# Side-chain swaps in a minibinder against a bacterial SWIB domain

The starting design was a 64-residue minibinder with three helices, and its target was a bacterial SWIB domain-containing protein. All structures and binding outcomes here were computed, with no experiment behind them.

Target sequence: MAKENSAFMKPLKVSPELAAIVGAGPMPRSEVVKKLWMYIKGDEYENDAGKKGSDLRKGPTLQDSKNKRNINADEALKKVFDGKAVVNMFEMTKLVSKHLS

Starting binder sequence: HYSLKEKEEIVSRFLKALRKDRPELAKDEDLLAVALLDYLYFPEIEGTKPSEESMFEVVKKIVQ

Backbone model:
């Protein structure tokens, strides 16, 4: 991979609240987002090799069944979501980004 | 159906082009990177594949 991608792949610090979801950092944004989706999808997560199931959370997807762009937070995710029980994809992006430095 | 490596390459390439062509929208690339990575993980209800156009809409929504 060319050197021009180094800033994009720079490991970031992960807050304690987000670390409860994705694990302790530091880690790059792409890893944070991968683990976030492993957590959200739970049993429905499929890795790059096609293997189903998340190592981070067992259970049904946290995506809302009627509007999959909405995430229904469990208690751990609420701490990242400023206490919100439901967020859409754009809200989630902004909230999660506050927990990376 | 994109691998993690492919998602990284798609987002990195898009952000490079955005910085060149529309620098006024690329002020917070850390936020944009998370937004575009999230977008590539969302299930596609209609089976829509990501395009330059669809990724640009994500940028507009995040930047307001």
């Amino acid at each position: 991979m060319a050197k021009e991608n180094s800033a994009f792949m720079k490991p970031l610090k992960v807050s304690p609240e987000l670390a409860a979801i994705v694990g302790a950092g530091p880690m790059p944004r792409s890893e944070v987002v991968k683990k976030l989706w492993m957590y959200i999808k739970g049993d429905e997560y499929e890795n790059d090799a096609g293997k189903k199931g998340s190592d981070l959370r067992k259970g049904p997807t946290l995506q809302d069944s009627k509007n999959k762009r909405n995430i229904n937070a469990d208690e751990a995710l609420k701490k990242v979501f400023d206490g919100k029980a439901v967020v859409n994809m754009f809200e989630m992006t902004k909230l999660v980004s506050k927990h990376l430095s | 159906h994109y691998s993690l490596k492919e998602k990284e390459e798609i987002v990195s390439r898009f952000l490079k082009a955005l910085r060149k062509d529309r620098p006024e929208l690329a002020k917070d690339e850390d936020l944009l990177a998370v937004a575009l990575l999230d977008y590539l993980y969302f299930p596609e209800i209609e089976g829509t594949k990501p395009s330059e156009e669809s990724m640009f809409e994500v940028v507009k929504k995040i930047v307001q």

The binder's second helix supplied most of the interface. Its Asp30 formed a salt bridge with target Arg29, its Asp38 hydrogen-bonded to target Trp37 and Thr93, and its Tyr41 lay against target Val33, Lys34 and Trp37. On either side, the first helix covered target Phe8 and Ser30, and the third reached target Phe90 and Thr93.

Each variant was made from the running best and compared with it. All swaps are in the binder, and target residues are labelled as such.

## 1. Val34Lys+Leu37Tyr+Phe42Tyr

Val34Lys+Leu37Tyr+Phe42Tyr was evaluated for its effect on binding, and the prediction was strongly unfavorable. In the second helix, Val34 had packed against target Arg29 and Thr93, and Leu37 against target Arg29, Ser30 and Val33. The binder shifted: Lys34 hydrogen-bonded to target Thr93, Tyr37 moved to target Phe90, and Tyr42 lay by target Arg29 and Ser97, away from its old site near target Met89. Leu4 also lost its contacts. Added charge and bulk may have disturbed the central packing, but no swap could be blamed individually.

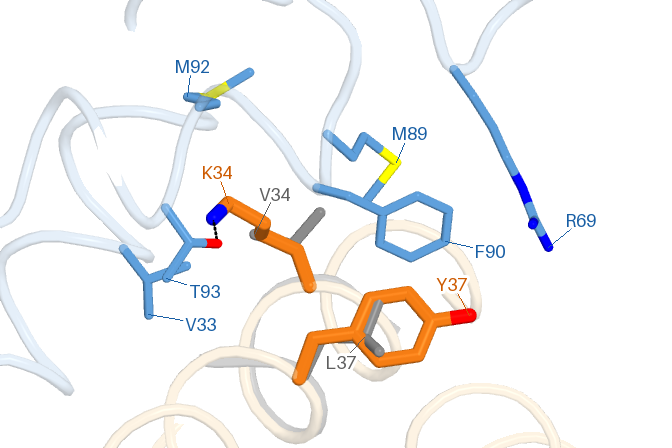
Val34Lys and Leu37Tyr near target Val33, Met89, Phe90 and Thr93, with the old binder laid onto the new pose (old side chains gray, new ones orange, target residues blue). Here and below, any dashes link polar atoms that lie close in one sampled model; the text goes by what most predictions agree on, which may be fewer bonds.

## 2. Leu4Met

Note: Leu4Met was expected to weaken the complex. Methionine kept the first helix's packing against target Ser30 and Lys34, but the backbone hydrogen bond to target Asp48 disappeared, as did the contact between Glu8 and target Met9. Branched leucine may seat this end of the helix better than flexible methionine.

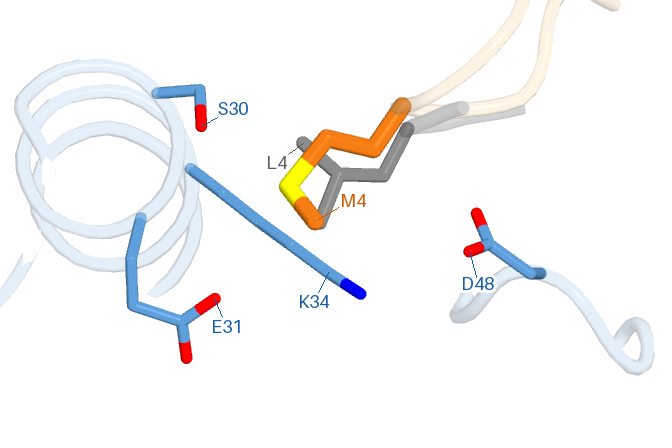
Leu4Met beside target Ser30, Lys34 and Asp48.

## 3. Tyr39His

Predicted binding after Tyr39His: greatly reduced. Tyr39, in the second helix, had rested on target Met89. The binder took up a different pose in which histidine only grazed target Phe8. The smaller, more polar ring may have given up packing that this particular design relied on. The starting design remained the running best.

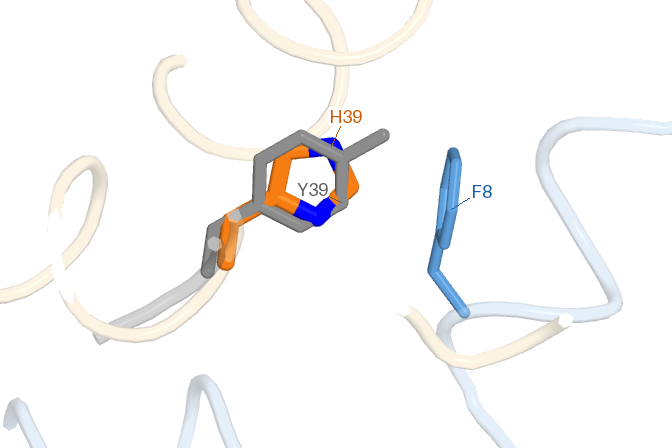
Tyr39His near target Phe8, with the old binder laid onto the new pose.

## 4. Phe42Ile

Phe42Ile was assessed for its effect on binding, and the computed call was favorable. Phenylalanine, late in the second helix, had touched target Trp37, Lys68, Arg69 and Met89, whereas isoleucine kept only the last two. Elsewhere, Ser12 packed against target Phe8, and Tyr41 gained a backbone hydrogen bond with target Lys41. The benefit may therefore have come from how the neighbors settled. This variant became the running best.

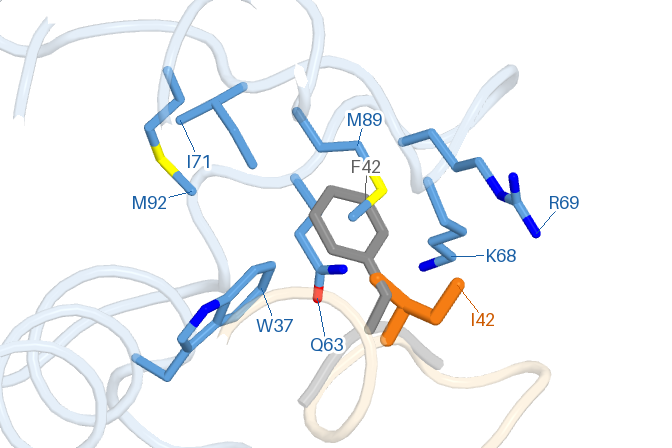
Phe42Ile among target Trp37, Lys68, Arg69 and Met89.

## 5. Val34Ile

Note: Val34Ile was expected to leave the complex about as strong as before. The extra carbon preserved packing against target Arg29 and Thr93 and extended it to target Ser97, while Leu4 lost its backbone hydrogen bond to target Asp48. The site evidently had room for a slightly larger branched side chain, without a net gain. The swap was not kept.

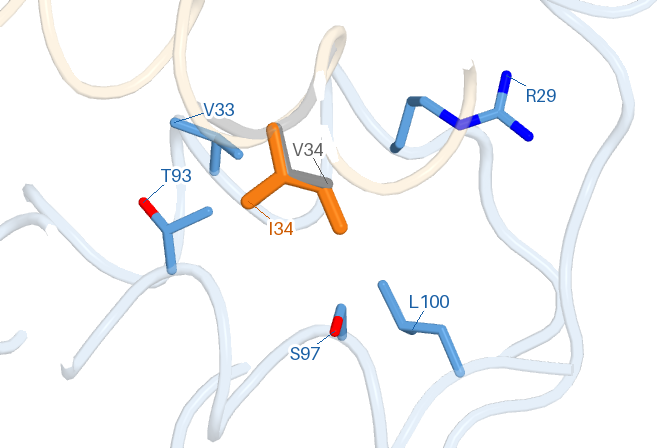
Val34Ile beside target Arg29, Thr93 and Ser97.

## 6. Leu31Glu+Ala35Tyr+Tyr41Trp

Modelled binding after Leu31Glu+Ala35Tyr+Tyr41Trp: sharply reduced. Leu31 and Ala35 had both faced target Thr93. In a new pose, Glu31 formed a salt bridge with target Lys41, and Tyr35 occupied the area around target Val33 and Lys34 that Tyr41 had covered. Trp41 ended up at target Thr93 and Lys94. The two ends of the helix had roughly traded partners, and the new polar bonds apparently did not compensate. The individual effects could not be separated.

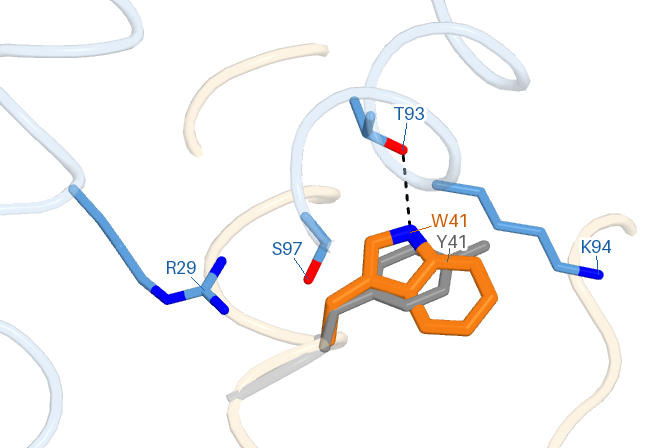
Tyr41Trp near target Thr93 and Lys94, with the old binder laid onto the new pose.

## 7. Lys5Asn+Leu37Gln+Asp38Met

Lys5Asn+Leu37Gln+Asp38Met was evaluated, and the predicted effect on binding was unfavorable. Position 5 had no lasting contact with either side chain. The pose changed, taking Gln37 away from target Ser30 and Val33 to target Phe90 and Thr93. Met38 packed around target Val33 and Val96, without the hydrogen bonds that aspartate had made to target Trp37 and Thr93. Reversing the pattern of nonpolar and polar neighbors plausibly spoiled the match, though neither change was tested alone.

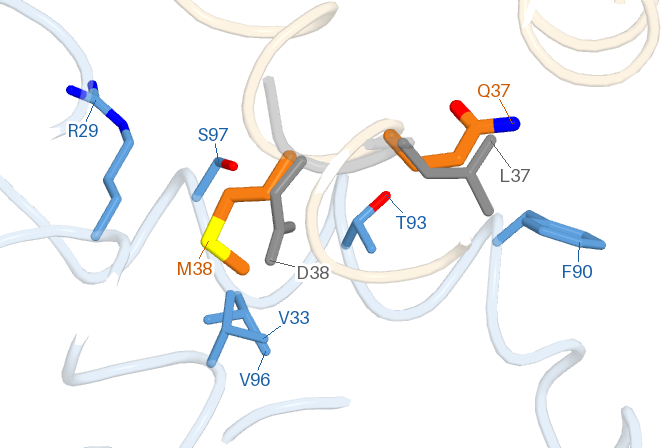
Asp38Met and Leu37Gln near target Val33, Phe90, Thr93 and Val96, with the old binder laid onto the new pose.

## 8. Tyr41Leu

Note: Tyr41Leu was expected to weaken the complex severely. Tyrosine had spread across target Val33, Lys34 and Trp37, with a backbone hydrogen bond to target Lys41. With leucine the binder docked differently, placing this residue at target Thr93 and Lys94. Since one swap was enough, Tyr41 looked like an anchor, its flat ring probably suiting the tryptophan and the carbon chain of the lysine.

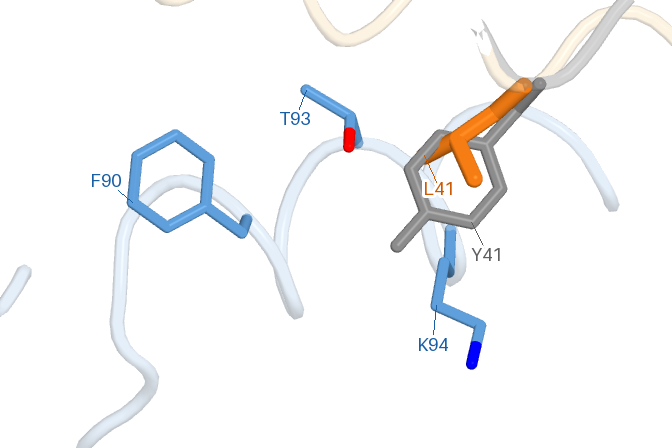
Tyr41Leu near target Thr93 and Lys94, with the old binder laid onto the new pose.

## 9. Ile62Lys

Computed binding after Ile62Lys: much reduced. Ile62, in the third helix, had packed against target Phe90 and Thr93. Lysine still touched target Phe90 and hydrogen-bonded to its backbone, but lost target Thr93, and the backbone bond from Tyr41 to target Lys41 also went. A flexible, charged chain was likely a poor substitute for compact nonpolar packing, especially near the positive target Lys94.

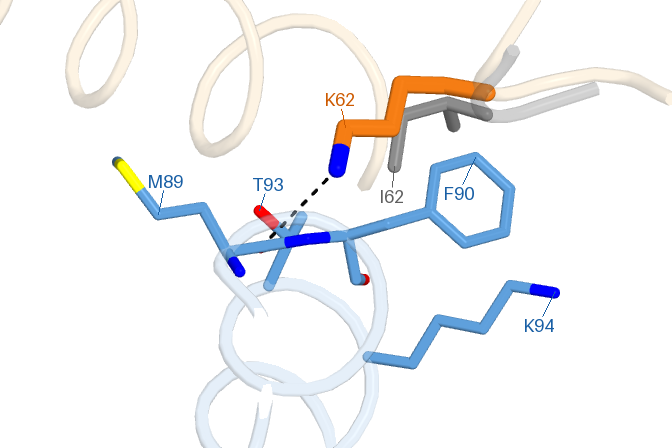
Ile62Lys beside target Phe90, Thr93 and Lys94.

## 10. Leu4Gln+Val34Phe+Asp38Lys

Leu4Gln+Val34Phe+Asp38Lys was examined for its effect on binding, and the predicted call was very unfavorable. The binder changed pose. Gln4 left target Ser30 and Lys34 for target Phe90, and Phe34 settled among target Val33, Leu36, Met89, Met92 and Thr93. Lys38 lost aspartate's hydrogen bonds, made one to target Ser97, and came close to the like-charged target Arg29. Repulsion may have contributed, but any of the swaps could have driven the rearrangement.

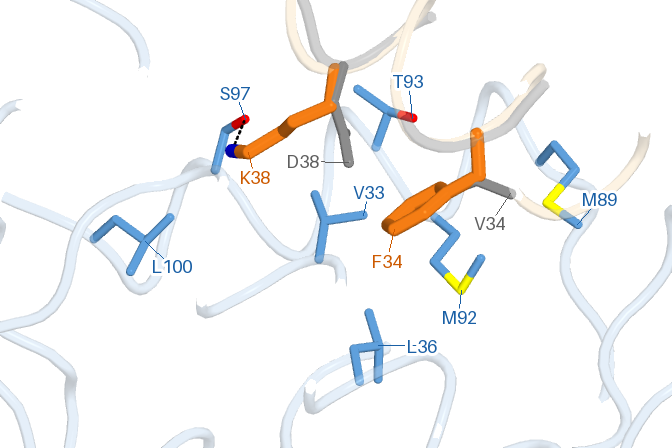
Asp38Lys and Val34Phe near target Val33, Met89, Thr93 and Ser97, with the old binder laid onto the new pose.

## 11. Ser51Thr

Note: Ser51Thr was expected to leave binding essentially unchanged. Neither side chain at this loop position stayed in contact with the target, which fits a neutral result. Val58 picked up packing against target Phe90 without an evident benefit. The Phe42Ile design stayed the running best.

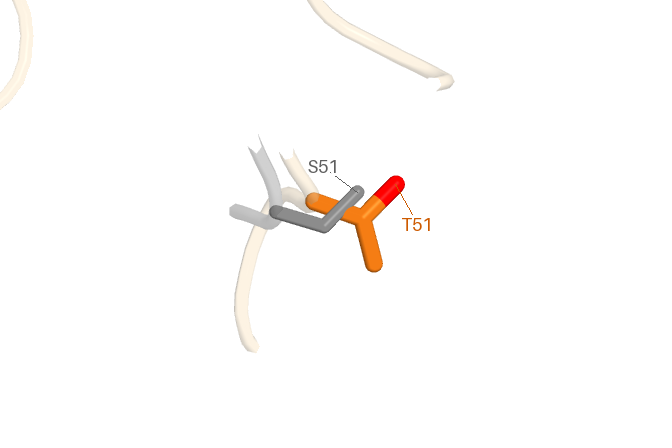
Ser51Thr, with no target residue near enough to be drawn.

## 12. Val34Ile+Ile42Tyr+Pro43Val

Predicted binding after Val34Ile+Ile42Tyr+Pro43Val: improved. Ile34 again reached target Ser97. Tyr42 added target Lys68 to its contacts with target Arg69 and Met89, while Val43 gave up proline's contact with that lysine. Ile45 now packed against target Trp37 and Lys41, and Val58 against target Phe90, although the first helix lost some contacts.

Val34Ile alone had been neutral, pointing to the other swaps or the combination. Tyrosine suits the long stems of basic side chains, and removing proline may have let the end of the helix settle against the target. All three swaps entered the running best.

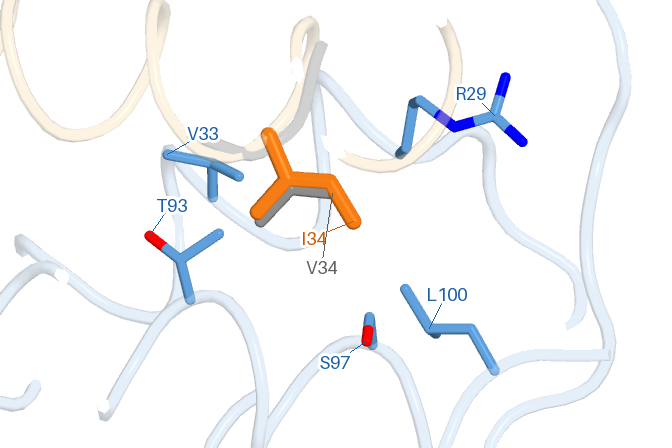
Val34Ile beside target Arg29, Val33, Thr93 and Ser97.

## 13. Ala35Val

Ala35Val was evaluated for its effect on binding, and the modelled result was strongly unfavorable. Alanine had sat against target Thr93, but valine met target Phe90 instead. Leu31 lost target Thr93, and Ile34 lost target Arg29 and Ser97. New contacts from Ile34, Asp38 and Tyr39 did not make up for this. The likely explanation was a tight fit, where even two extra methyl groups displaced the helix.

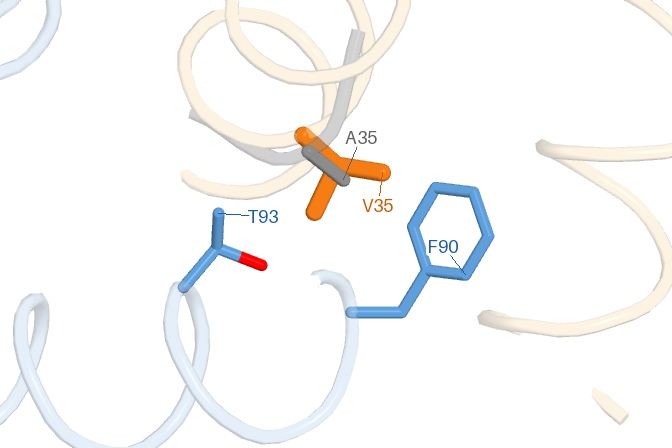
Ala35Val beside target Phe90 and Thr93.

## 14. Tyr39His

Note: Tyr39His was expected to strengthen the complex. In this background, Tyr39 only brushed target Arg69 and Met89. Histidine kept a faint contact with target Met89, and Ile34 gained packing against target Val33. These small changes did not clearly explain the gain. The same swap had been very damaging in variant 3, so the intervening changes may have made the tyrosine dispensable. His39 was carried forward.

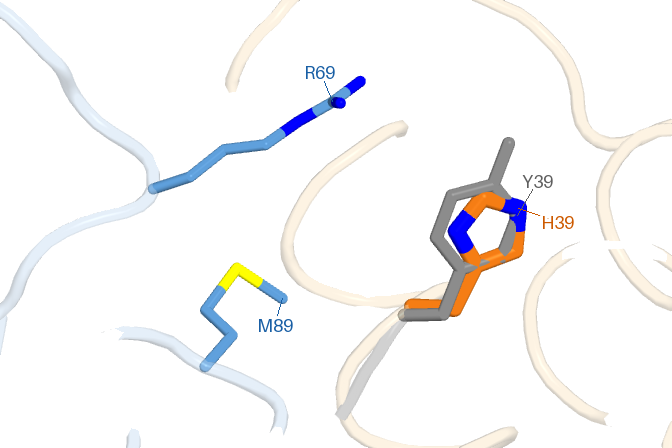
Tyr39His near target Arg69 and Met89.

## 15. Ile34Thr+Tyr41Met+Ile62Tyr

Modelled binding after Ile34Thr+Tyr41Met+Ile62Tyr: greatly reduced. Thr34 hydrogen-bonded to target Arg29 but lost target Val33 and Ser97. Met41 retained only target Trp37. Tyr62 kept target Phe90 and Thr93, adding target Lys94 and a hydrogen bond to the backbone of target Phe90. Asp30 and Leu37 also gained contacts with target Arg29. The extra hydrogen bonds seemingly could not offset thinner packing along the second helix, though each swap's share was unclear.

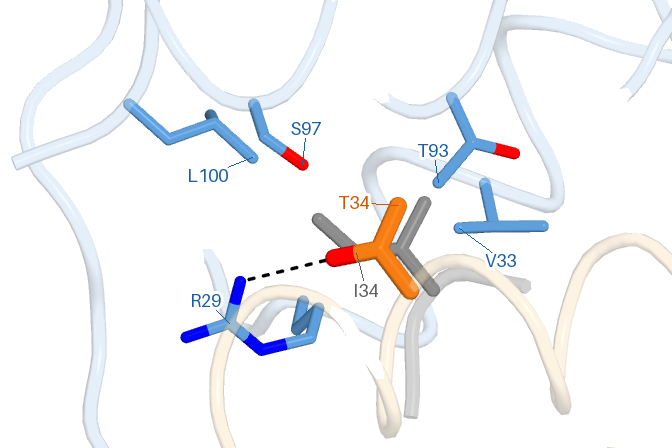
Ile34Thr beside target Arg29, Val33, Thr93 and Ser97.

## 16. Tyr41Met

Tyr41Met was assessed alone, and the predicted call on binding was unfavorable. Methionine touched the same target residues as tyrosine: Val33, Lys34 and Trp37. Ile34 lost target Val33, while Glu8, Leu37 and Tyr42 gained contacts. A thin, flexible chain probably covered this surface less well than a ring. The milder loss suggested that the other swaps had added to the damage in variant 15.

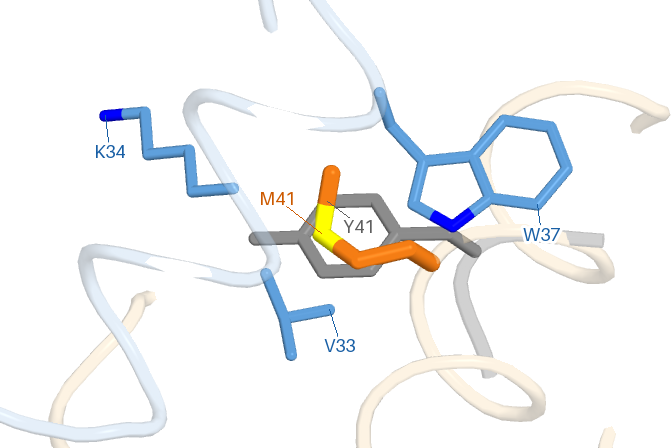
Tyr41Met against target Val33, Lys34 and Trp37.

## 17. Leu4Arg+Ala33Asp+Tyr41His

Note: Leu4Arg+Ala33Asp+Tyr41His was expected to weaken the complex greatly. The binder adopted another pose, with Arg4 at target Asn88 and Phe90 and His41 at target Lys94, both away from their former site around target Lys34. Position 33 left target Phe8, and its aspartate formed a salt bridge with target Arg69. Making these packing positions charged or more polar probably undermined the original fit, but no single cause was isolated.

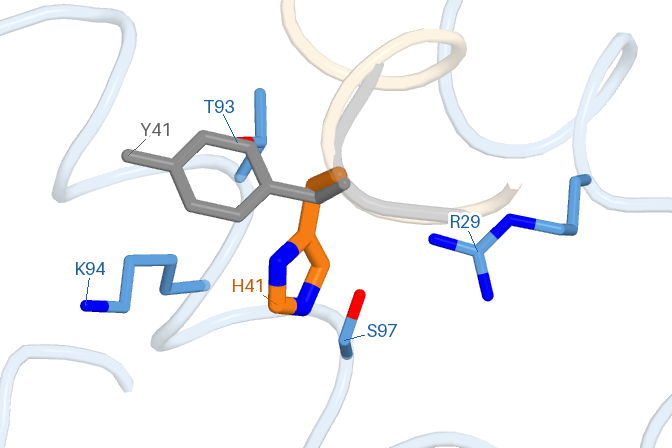
Tyr41His near target Thr93 and Lys94, with the old binder laid onto the new pose.

## 18. Ile62Lys

Computed binding after Ile62Lys: sharply reduced. As in variant 9, lysine hydrogen-bonded to the backbone of target Phe90 and lost target Thr93. This time Val58 also came away from target Phe90. Seeing the penalty in two backgrounds supported a preference for nonpolar packing here. The swap was discarded.

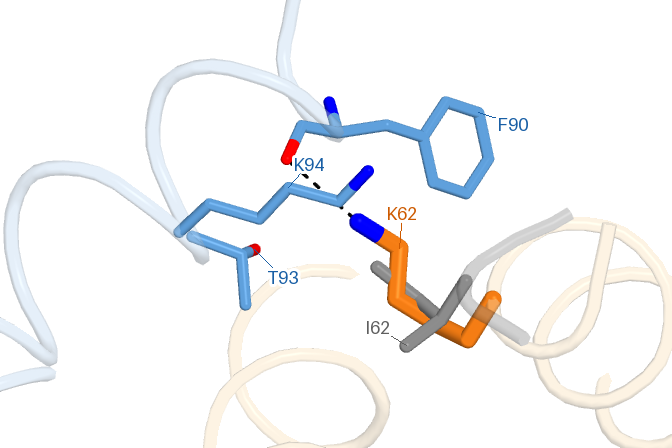
Ile62Lys near target Phe90, Thr93 and Lys94.

## The best design

The overall best was variant 14, which differed from the start by Val34Ile+Tyr39His+Phe42Tyr+Pro43Val. It was predicted to bind far better than the starting design, and its interface was modelled with confidence.

Final binder sequence: HYSLKEKEEIVSRFLKALRKDRPELAKDEDLLAIALLDHLYYVEIEGTKPSEESMFEVVKKIVQ

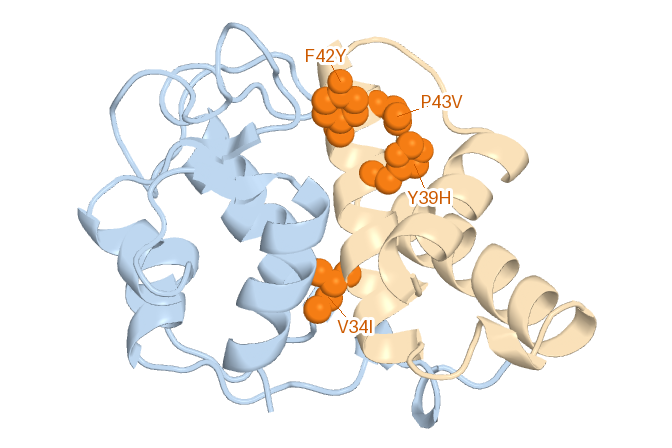
The final complex, with the target in pale blue, the binder in pale orange and the side chains that differ from the start as orange spheres.

## What this target wants from a binder

The predictions favor a central helix with closely fitted side chains. They favor tyrosine at binder position 41, across target Val33, Lys34 and Trp37; alanine at 35, against target Thr93; and valine or isoleucine at 34, by target Arg29 and Thr93. The best design also retained Leu31 and Leu37 for packing, Asp30 for a salt bridge with target Arg29, and Asp38 for hydrogen bonds to target Trp37 and Thr93, although none was tested alone.

On the flanks, the predictions favor leucine at binder position 4 and isoleucine at 62, with Val58 and Lys61 also covering target Phe90. Binder Glu8, Val11, Ala33 and Leu37 surrounded target Phe8. Binder Tyr42, hydrogen-bonded to target Arg69, was favored as part of a combination with Ile34 and Val43 that brought Ile45 onto target Trp37 and Lys41. Histidine at 39 helped only in that later background.

The predictions argue against enlarging binder Ala35, replacing Tyr41 or putting lysine at 62. More broadly, variants that traded fitted packing for a new hydrogen bond or salt bridge were repeatedly predicted to bind worse.